# Mutating a minibinder against a YopX protein domain-containing protein

The target is a YopX protein domain-containing protein.

Target sequence: MSEMYGWIITKDVLFEKGDHREWETDETGTMGGHNTTFTKEDILKGVTFQMYDDDMNLYYEGKIIGDYDGFEPLDDFGMPNAGCTSIWYDGKRL

Starting binder sequence: MRERREYNLTPRQERIYKAVRRFFRKYRGRFTPEVREAIREIFRSIVASYREGKPPFGGAQLRRLLEVLEREQPDLYPIFVEYLRPALQ

In silico complex, binder last:
């Protein structure tokens, strides 16, 4: 586990393209992290990631800063929330 | 060290997980809160298996999803059964 990191979801691809009921919300703006006082503005200047499933469908884009190994948005959010299995940085799967 | 997450799923569990995920992806936003939570419970169990060494989802979680879906969204229930069919042979 990294000591201090913060991430934010900047795009919820399924929500943008889906037909929605009143119970679902756009997950853009969801924030996570560990031991962090990073502001939203700080995190938005971070490194971009994408999260996909095993069928190479894009679910989320976001940004991360801090002392991360790279899997944190996937383990914190992508898999437990939506079943994502991979996270990509700069066009490369981690 | 790892390039992608490796989860401790049997081949059967892997097929069921893929069916659930494909169903979720197709119908995301069209689930009641309880159905959505039952799906999330399955996904969370996979992360917990990796992080904590716990068994991943079993028949109980799948039965719970089927029960909640049939009760709350009977129009989606037969569709999910068709997603599951290849996984259950």
């Amino acid at each position: 586990m990294s000591e201090m990191y913060g991430w934010i979801i900047t795009k919820d691809v399924l929500f943008e393209k889906g037909d929605h009921r009143e119970w679902e919300t756009d997950e853009t703006g969801t924030m996570g992290g560990h031991n962090t006082t990073f502001t939203k503005e700080d995190i938005l200047k971070g490194v971009t990631f994408q999260m996909y499933d095993d069928d190479m469908n894009l679910y989320y884009e976001g940004k991360i800063i801090g002392d991360y190994d790279g899997f944190e948005p996937l383990d914190d959010f992508g898999m437990p929330n939506a079943g994502c299995t991979s996270i990509w940085y700069d066009g490369k799967r981690l | 060290m790892r390039e992608r997450r490796e989860y401790n799923l049997t081949p059967r569990q892997e097929r069921i997980y893929k069916a659930v995920r494909r169903f979720f992806r197709k119908y995301r936003g069209r689930f009641t809160p309880e159905v959505r939570e039952a799906i999330r419970e399955i996904f969370r169990s996979i992360v917990a298996s990796y992080r904590e060494g716990k068994p991943p989802f079993g028949g109980a979680q799948l039965r719970r999803l089927l029960e909640v879906l049939e009760r709350e969204q009977p129009d989606l229930y037969p569709i999910f059964v068709e997603y599951l069919r290849p996984a259950l042979q």

All structures here are predicted, and every binding outcome is computed from them rather than measured.

## Helix 2 and the loop before it

Does the binder mutation F43→N, in helix 2, leave binding intact?

Prediction: No, it severely impairs binding. In the starting sequence, which serves as the working design, F43 rests against target M79, P80, A82 and G83. The mutant cannot be placed on the target with confidence, which suggests that a small polar amide is a poor substitute for a ring on this largely nonpolar patch.

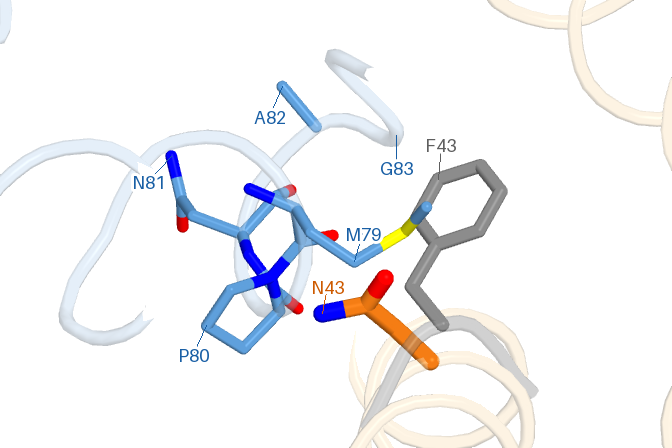
F43→N overlaid on the working design's pose near target M79, P80, A82 and G83, with the old side chain gray, the new one orange and target residues blue. These views use one predicted model apiece and draw its polar contacts as dashes; the text counts only contacts that most of the models share.

What happens to binding in the R28→M mutant, altered in the loop between binder helices 1 and 2?

Prediction: It likely stays put. Methionine keeps the contact with target L14 but gives up arginine's salt bridges to target D12 and E24, and binder R40 loses its bridge to target E27. These charge pairs appear dispensable. With nothing gained, R28 stays.

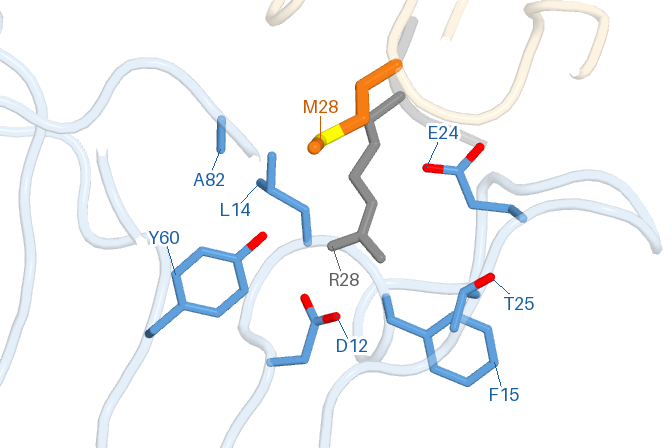
R28→M beside target D12, L14 and E24.

What does R40→P, in helix 2, do to the binder's affinity for the target?

Prediction: Lowers it sharply. R40 forms a salt bridge with target E27 and a hydrogen bond with target N81, whereas the mutant has no reliable bound arrangement. Proline lacks the backbone NH that a helix uses for hydrogen bonding, so it may distort the stretch leading to binder F43.

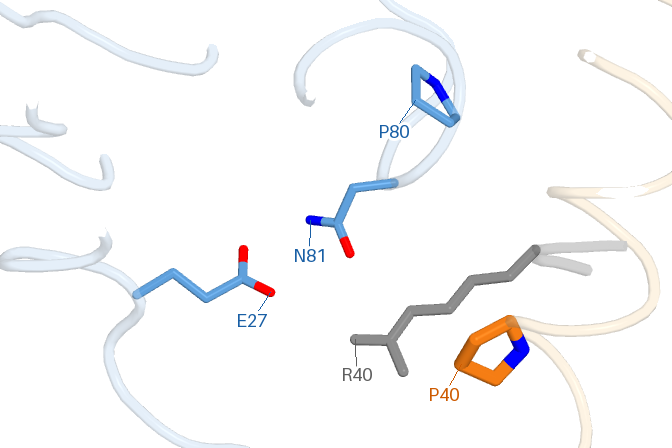
R40→P overlaid on the working design's pose near target E27, P80 and N81.

Is binding preserved when binder helix 2 carries F43→H?

Prediction: No, it is much weaker. Histidine still meets target P80, A82 and G83 but loses M79. Binder Y17 also parts from target T85, and several helix 1 salt bridges rearrange. A ring alone seems insufficient, probably because this patch suits the larger, more hydrophobic phenylalanine.

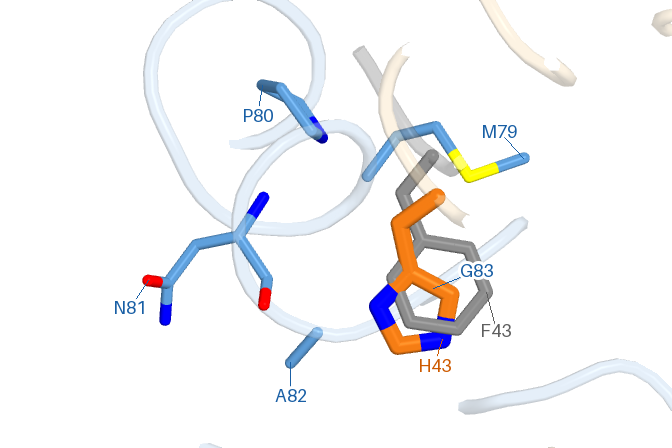
F43→H with target M79, P80, A82 and G83.

## Helix 1 and its flanking loops

How does binding respond to F24→I in binder helix 1?

Prediction: It likely drops a long way. F24 lies against target A82, which isoleucine only grazes. Both side chains are hydrophobic, so the difference plausibly comes from shape: a shorter, branched chain may not fill the space that a flat ring occupies.

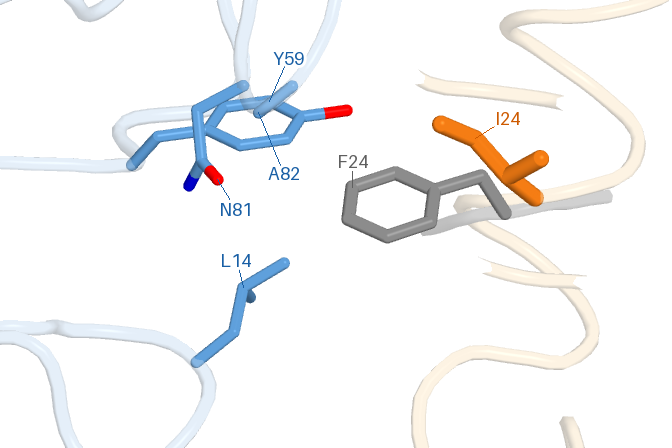
F24→I near target L14, Y59, N81 and A82.

What does R5→S, in the binder's N-terminal loop, do to affinity?

Prediction: Nothing meaningful; affinity holds steady. R5 touches target F71 and L74 and forms a salt bridge with D75, while serine makes no lasting contact. Binder R2 takes up a bridge to target D75, which may offset the loss. The working design keeps R5.

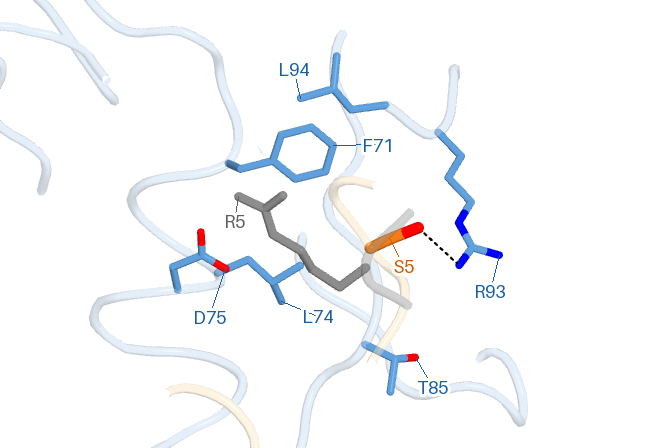
R5→S beside target F71, L74 and D75.

Does R4→Q, in the same binder loop, leave binding intact?

Prediction: Yes, essentially untouched. The salt bridge from R4 to target D54 disappears, and glutamine settles against target R93. Binder K18 and R21 both gain bridges to D54, so other positive side chains seem able to cover this acidic spot. The mutation is not carried forward.

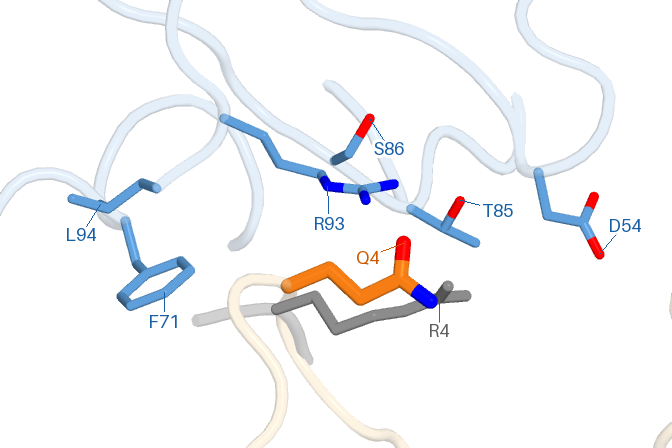
R4→Q near target D54 and R93.

What happens to binding with G29→Y, in the loop after binder helix 1?

Prediction: It likely goes down. G29 forms a backbone-to-backbone hydrogen bond with target R21. Tyrosine instead hydrogen-bonds to the backbone of target L14 and F15 and touches those residues along with G18, D19, H20 and E24. Meanwhile, binder R25 loses target L14, and binder R28 loses its bridge to target E24. Despite its new contacts, the bulky ring may disturb a loop shape that glycine permits.

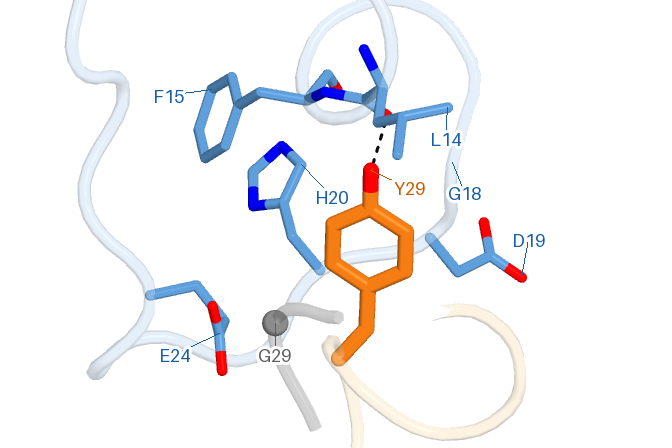
G29→Y among target L14, F15, G18, D19, H20 and E24.

What effect does Y7→R, in the binder's N-terminal loop, have on affinity?

Prediction: Little or none. Y7 leans on target M79, whereas arginine forms a salt bridge with target D54. Binder R4 loses its own bridge to D54, and binder Y50 gains a hydrogen bond to target D75. The gains and losses appear to cancel, and the working design is unchanged.

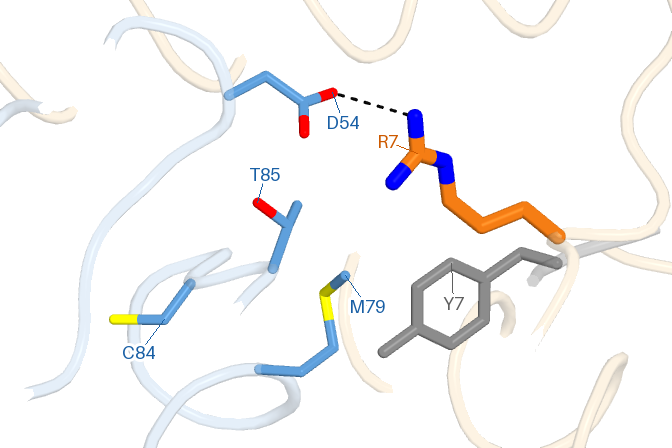
Y7→R with target D54, M79 and T85.

Does binding hold up when that binder position takes Y7→W?

Prediction: Yes, and it improves. Tryptophan keeps the contact with target M79, extends to L74 and T85, and hydrogen-bonds to the T85 backbone. Target D54 also trades its bridge with binder R4 for bridges with binder K18 and R21. That trade accompanies the neutral R4→Q too, so the broad indole ring and its NH donor are the likelier source of the gain. W7 joins the working design.

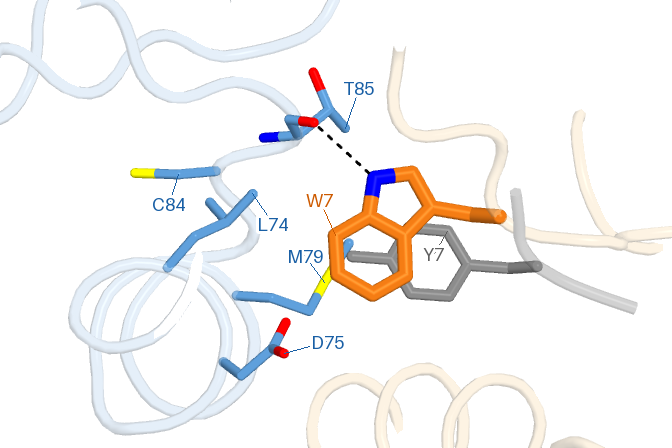
Y7→W with target L74, M79 and T85.

With W7 in place, what happens to binding when binder helix 1 takes Y17→F?

Prediction: It likely goes up. Removing the hydroxyl ends a hydrogen bond to the backbone of target G83, but the ring now sits against G83 while keeping M79 and T85. Binder R40 also gains a hydrogen bond to the backbone of target N81. Perhaps stripping water from the hydroxyl costs more than its bond repays. The working design now carries W7 and F17.

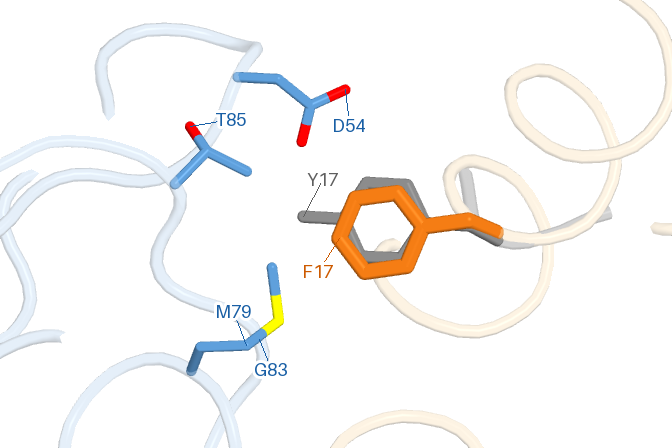
Y17→F beside target M79, G83 and T85.

## Around the target's R21–E27 loop

What does R40→K, in helix 2, do to the binder's affinity?

Prediction: It leaves affinity about level. Lysine still touches and hydrogen-bonds to target N81, but lacks arginine's bond to the N81 backbone and its salt bridge to target E27. Binder R51 gains a bridge to target D75. This tolerance supports the idea that proline's harm here comes through the helix backbone. R40 is retained.

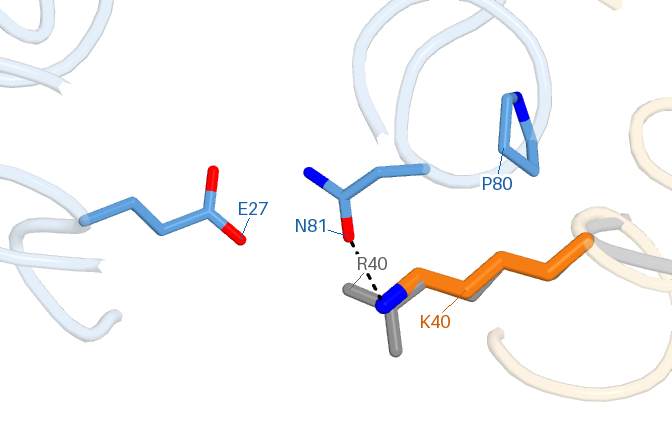
R40→K near target E27, P80 and N81.

Does Y27→W, at the end of binder helix 1, leave binding intact?

Prediction: Yes, with no real change. Tyrosine and tryptophan each only brush target R21. A larger ring apparently has little to offer where so little target surface is within reach, and Y27 stays.

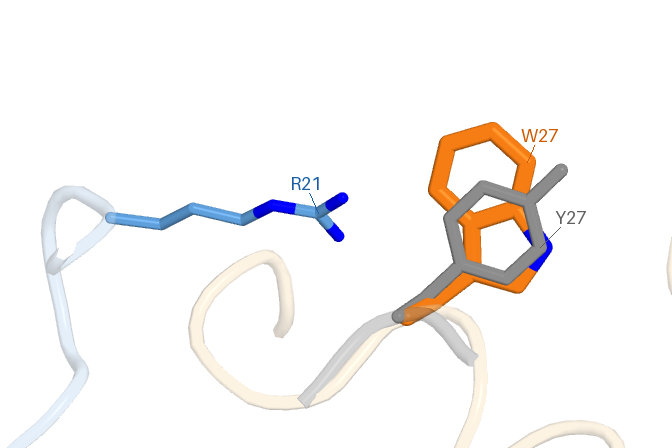
Y27→W beside target R21.

## The helix faces and their connecting loop

What becomes of binding with F43→Q in binder helix 2?

Prediction: It likely falls steeply. Phenylalanine covers target M79, P80, A82 and G83, but the glutamine mutant yields no trustworthy pose from which to read contacts. Its extra length over asparagine brings no rescue. Together with histidine, these results point to a need for nonpolar bulk here.

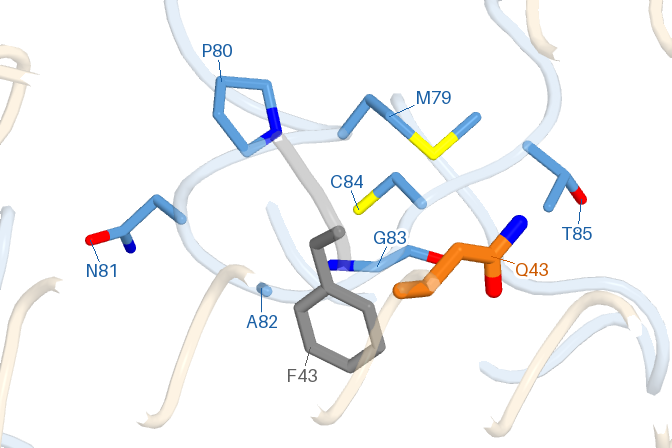
F43→Q overlaid on the working design's pose near target M79, P80, A82 and G83.

How does R28→Q, in the binder's connecting loop, affect affinity?

Prediction: Hardly at all. In the current working design, R28 forms salt bridges with target D12, E24 and E27, touches L14 and F15, and hydrogen-bonds with target R21 and T25. Glutamine keeps only L14. New links from binder R36 to the backbone of target W23 and from binder R51 to target D75 may compensate, although R28→M likewise suggests that the charge is optional. The mutation is not adopted.

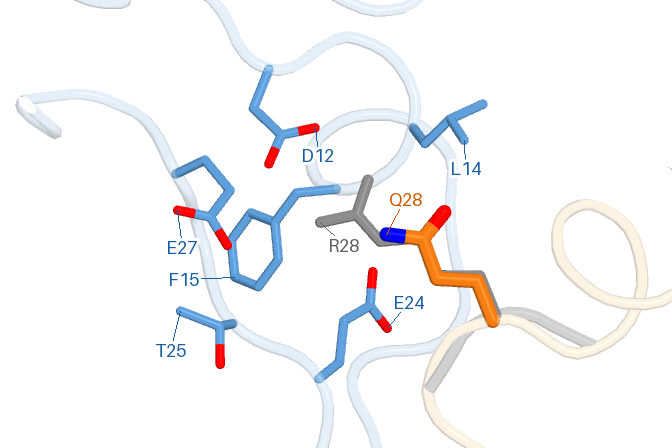
R28→Q among target D12, L14, F15, E24, T25 and E27.

Does V47→D, in binder helix 2, leave binding intact?

Prediction: No, it greatly impairs binding. V47 fits against target D75, M79 and P80. Aspartate still reaches M79 and P80 but puts a negative charge close to D75, so repulsion and the cost of burying a charge are probable causes. Farther away, binder W7 loses its hydrogen bond to target T85, and binder R21 and R22 lose their bridges to target D55.

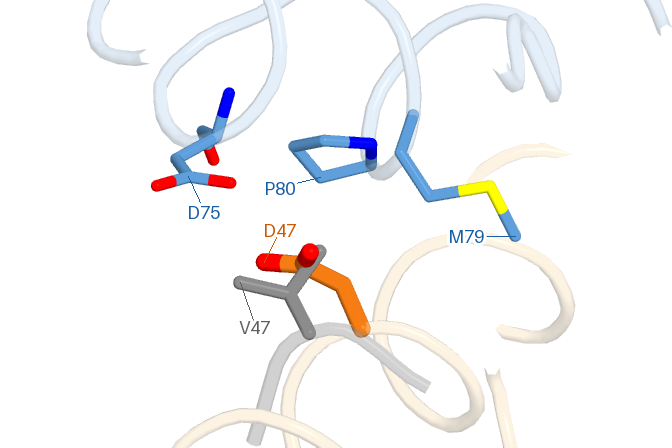
V47→D with target D75, M79 and P80.

What happens to binding when binder helix 1 carries F24→V?

Prediction: It likely goes far down. Valine touches target A82, as phenylalanine does, but the binder shifts on the target, and W7 loses its hold on target L74 and T85. Since isoleucine also fares badly, the F24 ring may help set the position of the binder as a whole.

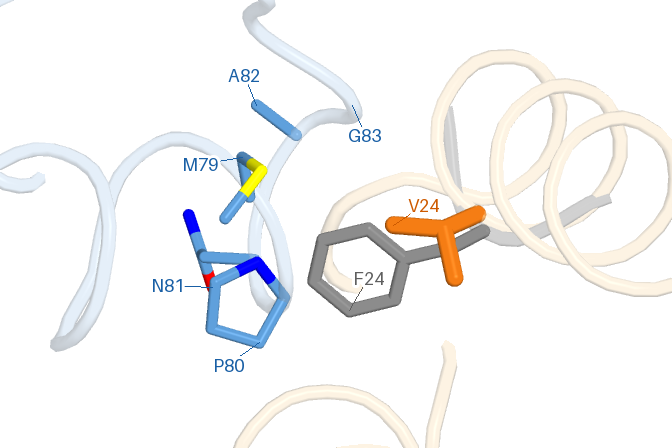
F24→V near target M79, P80, N81, A82 and G83, with the working design overlaid on the mutant's pose.

## The whole interface

The best design overall carries Y7→W and Y17→F. It is predicted to bind far better than the starting design, and its interface is modelled with confidence.

Final binder sequence: MRERREWNLTPRQERIFKAVRRFFRKYRGRFTPEVREAIREIFRSIVASYREGKPPFGGAQLRRLLEVLEREQPDLYPIFVEYLRPALQ

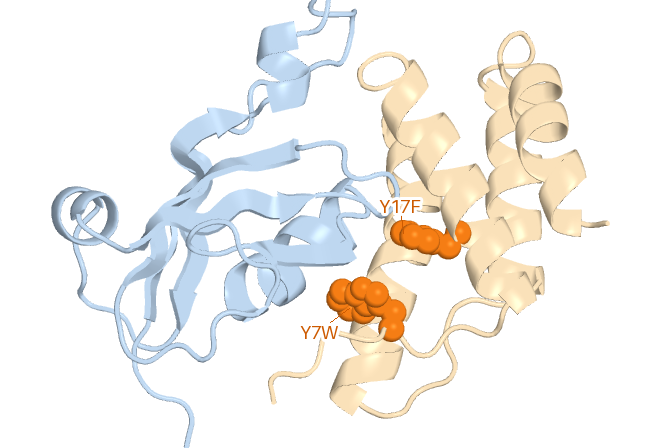
The final complex, with the target pale blue, the binder pale orange and the side chains that differ from the start, W7 and F17, as orange spheres.

The predictions favor a hydrophobic binder face over target L74, M79, P80, A82, G83 and T85. On the binder, that means tryptophan at position 7 for reach and a hydrogen bond to the target backbone, phenylalanine over tyrosine at 17, phenylalanine at 24 and 43, and a nonpolar side chain such as valine at 47.

Around this face, positive binder residues meet the target's many acidic side chains. Modelled binding tolerates the individual replacements tried at binder positions 4, 5 and 28, as well as lysine at 40, so a residue with many contacts need not be essential.

The changes to avoid in the binder, according to the predictions, are polar side chains at 43, smaller branched ones at 24, a negative charge at 47 beside target D75, proline within helix 2 at 40, and a bulky ring in place of G29.